# Fitting an antibody to KhpA, swap by swap

A glutamate stands out on the surface of KhpA, a bacterial RNA-binding protein. It lies on a strand where both chains of the starting antibody Fv meet it, with hydrophobic side chains close by. The structures here are models, so every outcome and every effect on binding is a prediction rather than a measurement.

Target sequence: MPRSSDLKGLLEFVVKSLVEEPEKVSMNLAEQEKGLVFELRVSEKDRGRIIGKQGKTIKAIRRVLSAAGSGSGKRIFLELVE

Starting antibody: VH: QVQLVQSGAEVKKPGSSVKVSCKASGGSINIQAVSWVRQAPGQGLEWMGWIVPLMEESNYAQKFQGRVIITADESSNTAYMELNSLKSEDTAVYYCAKIGGLGGDYTSFFGGGAWPIWGQGTMVTVSS VL: DIVLTQTPLSLPVSLGDQASISCRSSQSLVIFEGNTFLHWYLQKPGQSPKLLIYKVSNRFSGVPDRFSGSGSGTDFTLKISRVEAEDLGVYFCSQFDYVQSTTFGAGTKLELK

Folding the sequences together gives this model.
């Protein structure tokens, strides 16, 4: 069963591979009784890249995170913040 | 600027269902959460649930579990709230709401739950 | 569930008065360090709610600077430095939690004496 820190590392790796300014990628993780909440920050230039056409990229990122965390028994939330 | 326009007022009998529509213009509803909130006459605001259409994910307040269905149709840019097994206590104005236009903007699903954009409201009256 | 308790429920004022409305939560609203999703709305008769303050203290676009929000943890306050006729109506606080959902306070009616 993956730990939440492993999911954070996976998300960071994937996002840094997609952006122009990987040094500006950061995220916060809050672990709650019934949820894992990820807040992702990227540079302003990269927000559109992370969302992708019709939201397809952020949807794929969400799906990967949800699949990797499926054994946790917790609902996964992903937010793209300023 | 996104605007939300809701369907017209309805009068319903107990035991029936109502489906309220919330059509967006000036932007897509697909990515950001659309929430539904109701207000009984003279009462406060009560959150019912949200949908993130892109993810096909929804969440309902415990009080409405089993009676409410929130959906969205991307092609018509419209969200829907259906409430089943209506009772007189369900008489209320029903609002849809979403994020957008915040200073220091979120380009995100939930926007910290702050909603600058509201539909005009739909009065649903449940009476015999 | 997170319960928000607003006080007072009714706040009679004269125009020009300072007004203060309290919102208290049943548990801390800090999800992440530096993020508190506590918001304020004004609803005038016959209208949809309008966002005033988001994330405790940020005024929404077009909201006059006589409105200010403050607080942390479980205790939050909305202040109006000089009440004008257009400020009359019902004020609601709300909170957002990804897991536990959104809840509203019961409202505070700001009305003339």
């Amino acid at each position: 069963m993956p730990r939440s820190s492993d999911l954070k590392g996976l998300l960071e790796f994937v996002v840094k591979s997609l952006v122009e300014e990987p040094e500006k990628v950061s995220m916060n993780l809050a672990e709650q009784e019934k949820g894992l909440v990820f807040e992702l920050r990227v540079s302003e230039k990269d927000r559109g890249r992370i969302i992708g056409k019709q939201g397809k990229t952020i949807k794929a990122i969400r799906r990967v995170l949800s699949a990797a965390g499926s054994g946790s028994g917790k609902r996964i939330f992903l937010e793209l913040v300023e | 600027q996104v605007q939300l326009v809701q369907s017209g007022a309805e009068v319903k009998k107990p035991g029936s269902s109502v489906k309220v529509s919330c059509k967006a213009s000036g932007g897509s509803i697909n990515i950001q959460a659309v929430s539904w909130v109701r207000q009984a006459p003279g009462q406060g605001l009560e959150w019912m649930g949200w949908i993130v259409p892109l993810m096909e994910e929804s969440n309902y307040a415990q009080k409405f579990q089993g009676r409410v269905i929130i959906t969205a149709d991307e092609s018509s840019n419209t969200a829907y709230m259906e409430l089943n097994s209506l009772k007189s206590e369900d008489t209320a104005v029903y609002y849809c709401a979403k994020i957008g236009g915040l200073g220091g903007d979120y380009t995100s699903f939930f926007g910290g739950g702050a909603w600058p954009i509201w539909g005009q409201g739909t009065m649903v009256t449940v009476s015999s | 569930d997170i319960v928000l308790t607003q006080t007072p429920l009714s706040l009679p004022v004269s125009l020009g008065d300072q007004a203060s409305i309290s919102c208290r939560s049943s548990q801390s609203l800090v999800i992440f360090e530096g993020n508190t999703f506590l918001h304020w709305y004004l609803q005038k008769p016959g209208q949809s709610p309008k966002l005033l303050i988001y994330k405790v203290s940020n005024r929404f676009s077009g909201v006059p600077d006589r409105f200010s929000g403050s607080g942390s943890g479980t205790d939050f306050t909305l202040k109006i430095s000089r009440v004008e006729a257009e400020d009359l109506g019902v004020y609601f606080c709300s909170q957002f939690d990804y897991v536990q959902s959104t809840t509203f306070g019961a409202g505070t009616k700001l009305e003339l004496k």

Numbering runs sequentially along each chain. Antibody residues are marked heavy or light, and the glutamate above is target Glu79. Each mutant is built from and compared with the parent sequence, meaning the best design so far.

## 1. Heavy 107 and 111, light 32

Swapping heavy Thr107 to His and heavy Gly111 to Arg in CDR-H3, along with light Phe32 to Tyr in CDR-L1, gives a mutant that badly underperforms in silico. It has no reliable docked position. In the parent sequence, heavy Thr107 only grazes the target, light Phe32 rests on its strands, and the backbone of heavy Gly111 hydrogen-bonds to target Glu79. Arginine may not fit where glycine did, but the swaps cannot be separated.

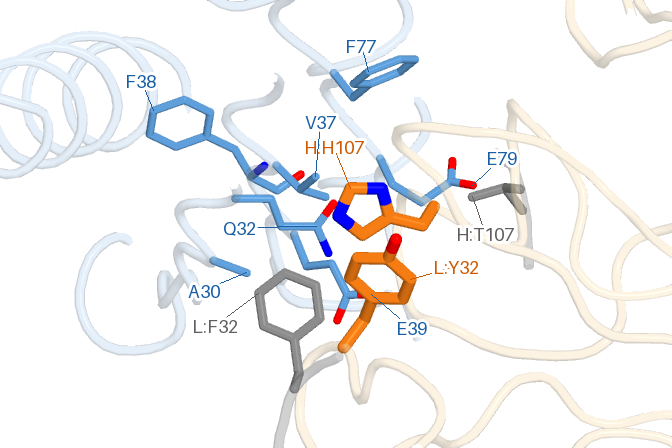
Light Phe32 to Tyr and heavy Thr107 to His, overlaid on the parent pose near target Val37, Glu39 and Glu79, with old side chains gray, new ones orange and target residues blue. Dashes in these pictures mark polar contacts in a single prediction; some don't hold up in repeat predictions, and the text doesn't count them.

## 2. Light 32 and 99

With light Phe32 to Tyr and light Val99 to Ile in CDR-L3, the modelled interaction is about unchanged. The tyrosine hydrogen-bonds to target Gln32, while light Asp97 loses its bond to that residue. The isoleucine trades target Phe77 for Gln32 and Gly35. Neither swap is kept, but tolerance of tyrosine here casts suspicion on the heavy swaps in mutant 1.

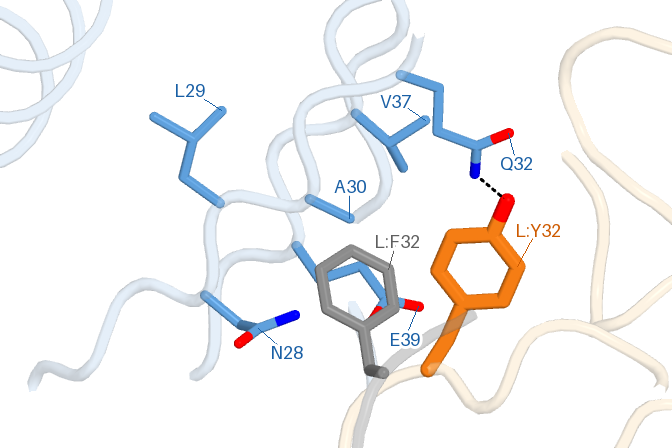
Light Phe32 to Tyr beside target Ala30, Gln32, Val37 and Glu39.

## 3. Heavy 54 and 105, light 32

Heavy Leu54 to Ile in CDR-H2, heavy Asp105 to Asn in CDR-H3 and light Phe32 to Ser together perform much like the parent sequence in silico. Serine replaces the ring's packing with hydrogen bonds to target Asn28 and Glu39, perhaps an even exchange. Isoleucine gains target Gln54 but lets go of Lys59, and asparagine makes no lasting contact. The parent sequence stays.

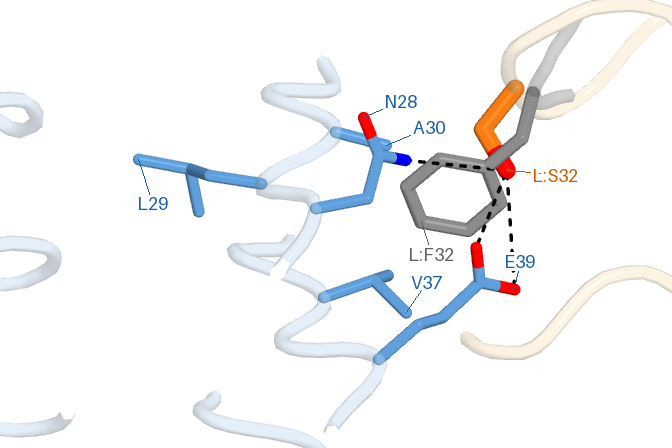
Light Phe32 to Ser with target Asn28, Ala30 and Glu39.

## 4. Light 98

When light Tyr98 in CDR-L3 is swapped to Gln, the modelled interaction gets far weaker, and no dependable pose emerges. Tyrosine lies against target Val37, Phe77 and Glu79 and hydrogen-bonds to Glu39. Glutamine can form hydrogen bonds too, but probably cannot replace the broad face of the ring.

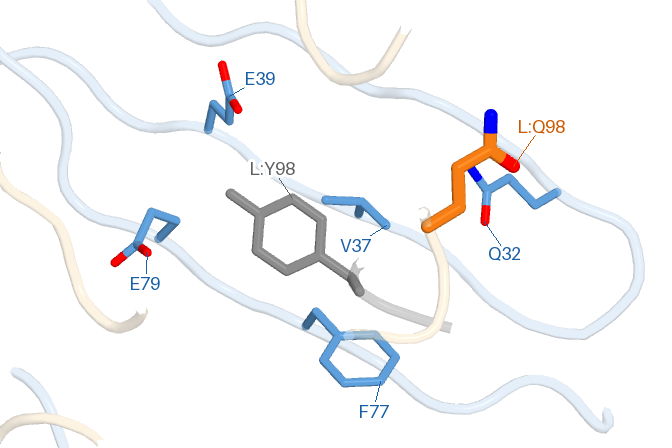
Light Tyr98 to Gln, overlaid on the parent pose among target Val37, Glu39, Phe77 and Glu79.

## 5. Light 32

Light Phe32 to Asp underperforms by a wide margin in silico, leaving the complex without a credible arrangement. The ring covered target Asn28, Leu29, Ala30, Val37 and Glu39. Since serine was tolerated in mutant 3, lost bulk is an unlikely explanation by itself. A negative charge next to target Glu39 is the likelier problem.

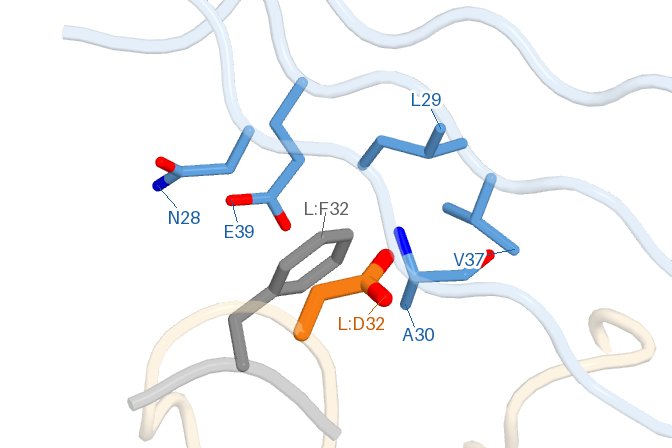
Light Phe32 to Asp, overlaid on the parent pose near target Ala30, Val37 and Glu39.

## 6. Heavy 50 and 105

Pairing heavy Trp50 to Leu in CDR-H2 with heavy Asp105 to Lys makes the modelled interaction stronger. Leucine gives up tryptophan's contact with target Phe77, and lysine brushes target Glu44 where aspartate brushed Glu82. Elsewhere, heavy Met55 gains target Ile58 and heavy Phe109 gains Leu80, while heavy Leu54 leaves Lys59. A positive charge may suit these acidic neighbours, but the contacts do not clearly explain the gain. Both swaps enter the parent sequence.

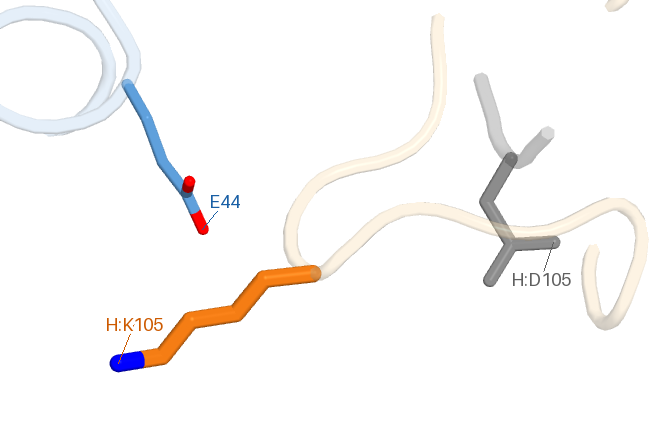
Heavy Asp105 to Lys near target Glu44, with the old binder overlaid on the new pose.

## 7. Heavy 55 and 57, light 31

A mutant combining heavy Met55 to Gln and heavy Glu57 to Gln in CDR-H2 with light Ile31 to Phe in CDR-L1 outperforms the parent sequence in silico. Heavy Gln55 keeps methionine's packing on target Ile58 and Arg62, and adds hydrogen bonds to Arg62 and the backbone of Leu78. Heavy Gln57 exchanges a salt bridge with target Arg62 for a bond to the backbone of Ile76. Amides both donate and accept hydrogen bonds, which suits an exposed strand edge.

Light Phe31 covers target Ala30, Val37 and Glu39, where isoleucine had no steady contact, and takes over part of light Phe32's footprint. All three swaps are carried forward, their individual shares unknown.

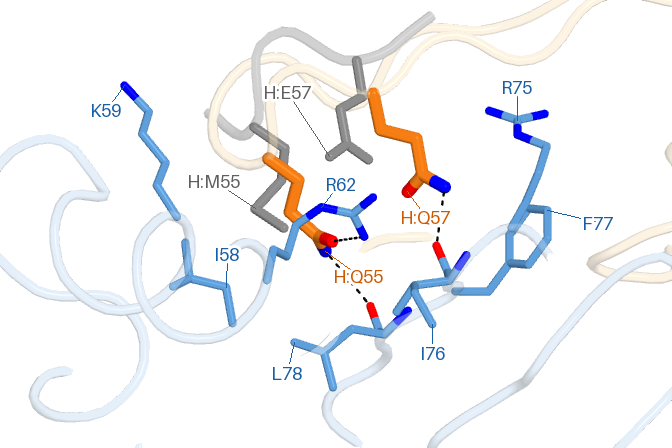
Heavy Met55 to Gln and Glu57 to Gln beside target Ile58, Arg62, Ile76 and Leu78.

## 8. Heavy 106, light 98

The modelled interaction weakens with heavy Tyr106 to Trp in CDR-H3 and light Tyr98 to Phe. Phenylalanine still packs on target Val37, Phe77 and Glu79, but has no hydroxyl to offer Glu39. Heavy 106 stays peripheral with either ring, though its neighbour Thr107 loses a backbone bond to target Arg47. Either loss could contribute.

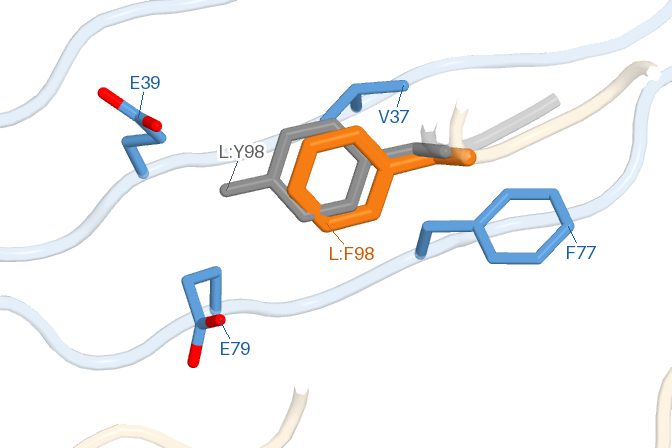
Light Tyr98 to Phe among target Val37, Glu39, Phe77 and Glu79.

## 9. Heavy 58, 109 and 111

Together, heavy Ser58 to Asp in CDR-H2 and heavy Phe109 to Trp and Gly111 to Leu in CDR-H3 severely underperform in silico. The model finds no convincing pose. In the parent sequence, heavy Ser58 bonds through its backbone to target Arg75, heavy Phe109 nestles against Ile51, Ile58 and Leu80, and heavy Gly111 skims Glu79. The larger CDR-H3 side chains may crowd the strand, though no swap is isolated.

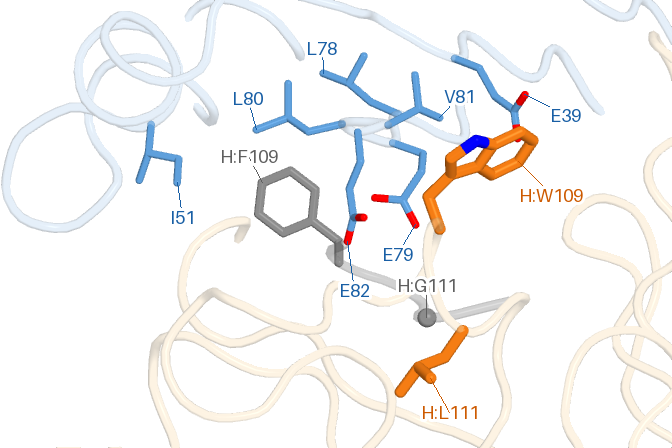
Heavy Phe109 to Trp and Gly111 to Leu, overlaid on the parent pose near target Ile51, Glu79 and Leu80.

## 10. Light 32 and 98

Light Phe32 to Ile plus light Tyr98 to Trp yields a weaker modelled interaction. Isoleucine trades target Leu29 for Glu39. Tryptophan keeps target Val37, Phe77 and Glu79 but, like phenylalanine, misses the hydrogen bond to Glu39. An aromatic ring alone may not be enough at light 98.

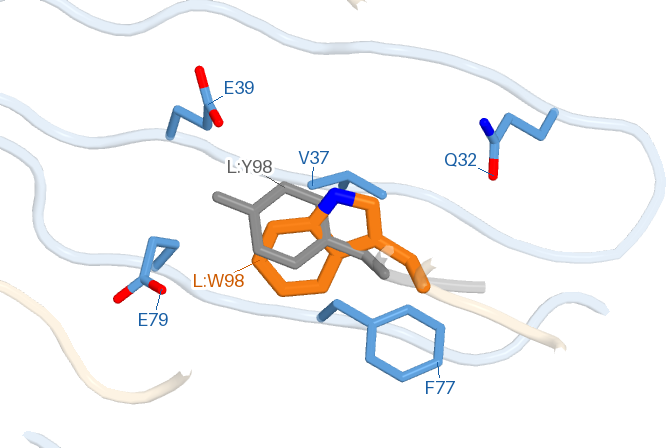
Light Tyr98 to Trp with target Val37, Glu39, Phe77 and Glu79.

## 11. Heavy 54

On its own, heavy Leu54 to Ile outperforms the parent sequence in silico. By now leucine packs only on target Gly55, whereas isoleucine also reaches Gln54. Branching closer to the backbone may fit this target loop better. The swap brought no net gain in mutant 3, but had other partners and a different parent sequence there. This time it is kept.

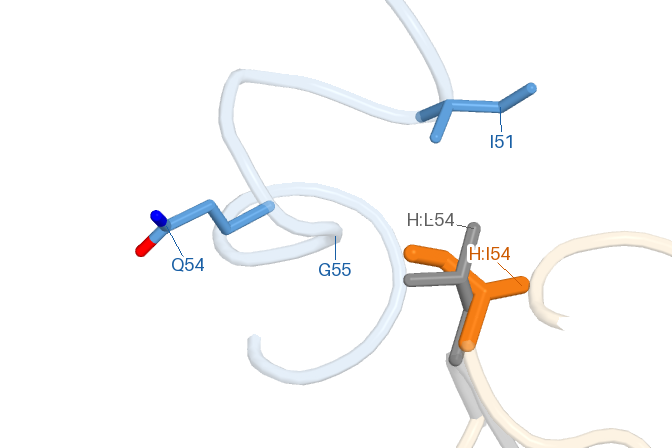
Heavy Leu54 to Ile beside target Ile51, Gln54 and Gly55.

## 12. Heavy 109

Swapping heavy Phe109 to Tyr makes the modelled interaction much weaker. The backbone bond to target Glu79 survives, as does packing on Glu79 and Leu80, but the ring loses Ile51 and Ile58. Heavy Gln55 also loses target Ile58. This hydrophobic patch probably has neither room nor a partner for the added hydroxyl.

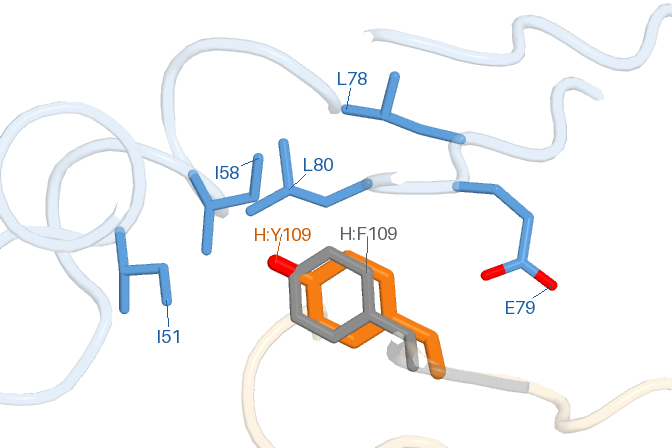
Heavy Phe109 to Tyr with target Ile51, Ile58, Glu79 and Leu80.

## 13. Light 32

Light Phe32 to Ile, alone, leaves performance in silico essentially level. Isoleucine holds target Asn28 and Ala30 and exchanges Leu29 for Glu39, while light Glu33 gains a hydrogen bond to target Asn28. The swap is not kept, but it points to light Trp98 as the likelier liability in mutant 10.

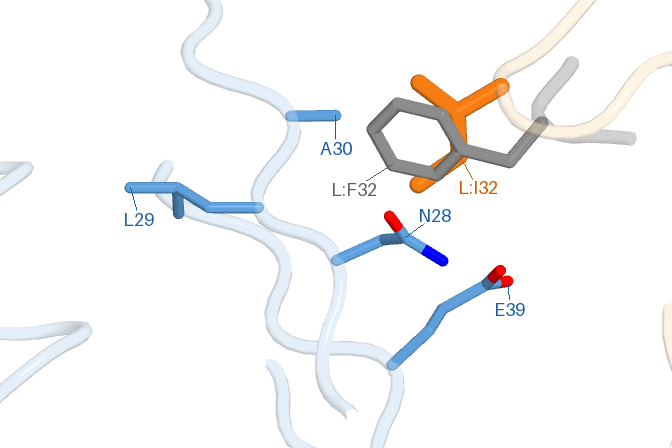
Light Phe32 to Ile against target Asn28, Leu29, Ala30 and Glu39.

## 14. Heavy 54, light 32 and 37

Returning heavy Ile54 to Leu, with light Phe32 to Val and light Phe37 to Ile in CDR-L1, weakens the modelled interaction sharply. Leucine loses target Gln54, valine loses Asn28 and Leu29, and light 37 gives up a faint touch on Glu39. Light Tyr98 also loses its hydrogen bond to target Glu39. The reversal undoes an earlier gain, and the smaller light side chains may leave the tyrosine less well supported.

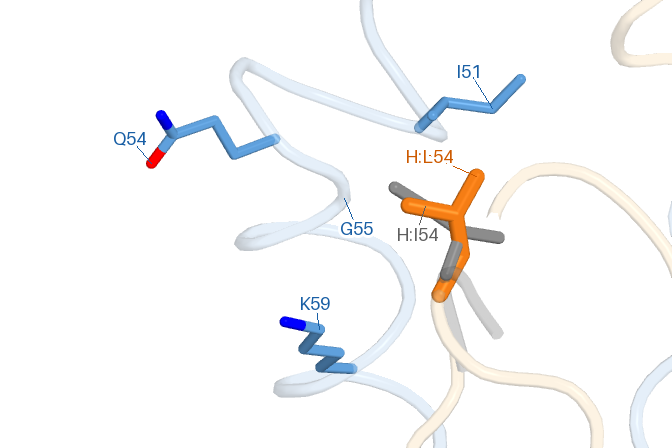
Heavy Ile54 to Leu near target Gln54, Gly55 and Lys59.

## 15. Heavy 56 and 108

Heavy Glu56 to Asp in CDR-H2 and heavy Ser108 to Asn in CDR-H3 make little difference to the modelled interaction. The shorter aspartate loses the salt bridge to target Lys59. Serine packed on target Glu79, whereas asparagine only skims it and its neighbours. These contacts seem dispensable, and the parent sequence is retained.

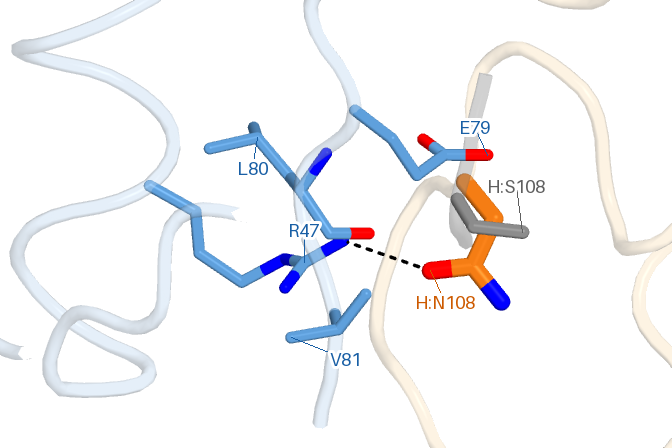
Heavy Ser108 to Asn near target Arg47, Glu79, Leu80 and Val81.

## 16. Heavy 58 and 108

With heavy Ser58 to Leu and heavy Ser108 to Met, the mutant roughly matches the parent sequence in silico. Leucine preserves the bond to target Arg75, which comes from the backbone. Methionine packs on target Arg47 and Leu80 and makes backbone bonds to Glu79 and Leu80. However, heavy Gln57 loses its bond to target Ile76 and heavy Gly111 its bond to Glu79, perhaps cancelling the gains. Neither swap is adopted.

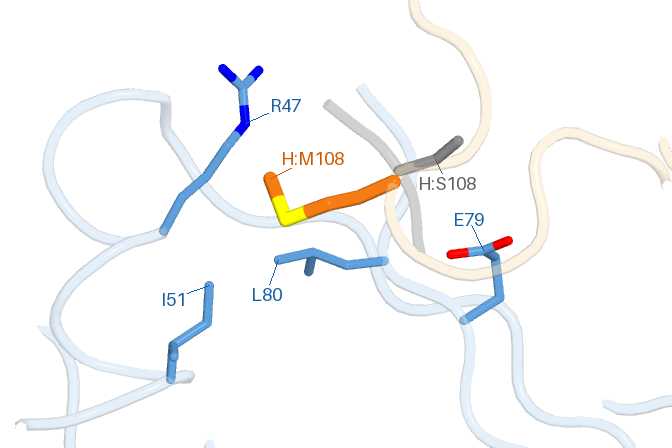
Heavy Ser108 to Met beside target Arg47, Ile51, Glu79 and Leu80.

## 17. Heavy 109, light 98

Heavy Phe109 to Asp combined with light Tyr98 to Ala falls far short of the parent sequence in silico, and no trustworthy pose remains. Aspartate would put a charge between target Ile51, Ile58 and Leu80, close to acidic Glu79. Alanine removes both the ring over target Val37 and Phe77 and the bond to Glu39. Either swap could plausibly undo the interface.

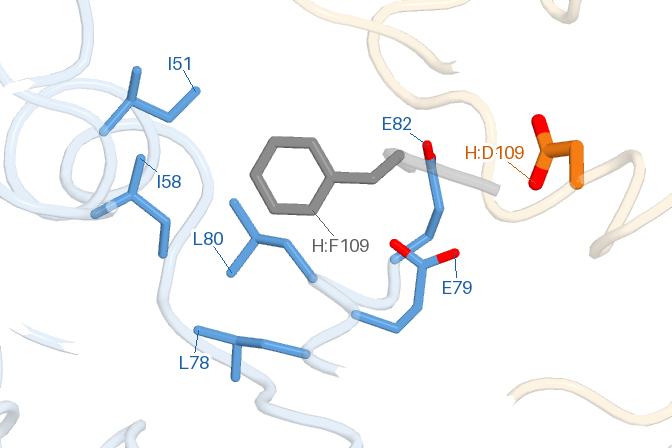
Heavy Phe109 to Asp, overlaid on the parent pose among target Ile51, Ile58, Glu79 and Leu80.

## What KhpA wants from a binder

The best design is mutant 11, which far outperforms the starting antibody in silico and has a confidently modelled interface. It carries heavy Trp50 to Leu, Leu54 to Ile, Met55 to Gln, Glu57 to Gln and Asp105 to Lys, plus light Ile31 to Phe.

Final antibody: VH: QVQLVQSGAEVKKPGSSVKVSCKASGGSINIQAVSWVRQAPGQGLEWMGLIVPIQEQSNYAQKFQGRVIITADESSNTAYMELNSLKSEDTAVYYCAKIGGLGGKYTSFFGGGAWPIWGQGTMVTVSS VL: DIVLTQTPLSLPVSLGDQASISCRSSQSLVFFEGNTFLHWYLQKPGQSPKLLIYKVSNRFSGVPDRFSGSGSGTDFTLKISRVEAEDLGVYFCSQFDYVQSTTFGAGTKLELK

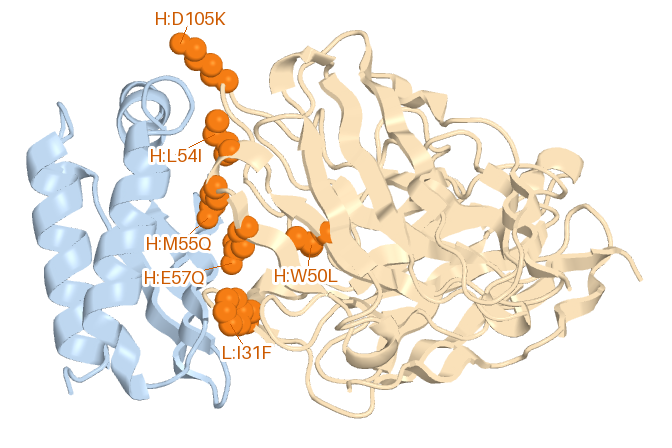
The whole final complex, with KhpA pale blue, the antibody pale orange and side chains that differ from the start as orange spheres.

The predictions favor two specific rings. Heavy 109 wants phenylalanine against target Ile51, Ile58 and Leu80, with the backbone of heavy 109 to 111 bonding to Glu79. Light 98 wants tyrosine, its ring on target Val37 and Phe77 and its hydroxyl available to Glu39.

Around these, the models favor isoleucine at heavy 54. As a group, they favor glutamines at heavy 55 and 57, reaching target Arg62 and the strand backbone, and phenylalanine at light 31. Heavy Leu50 and Lys105 are likewise supported only as a pair. Heavy 56, 58 and 108 and light 32 appear more forgiving.

The predictions argue against a hydroxyl on the heavy 109 ring, against replacing light Tyr98, and against an acidic residue at light 32 beside target Glu39. Bulk at heavy 111 is also suspect, although it was only tried alongside other swaps.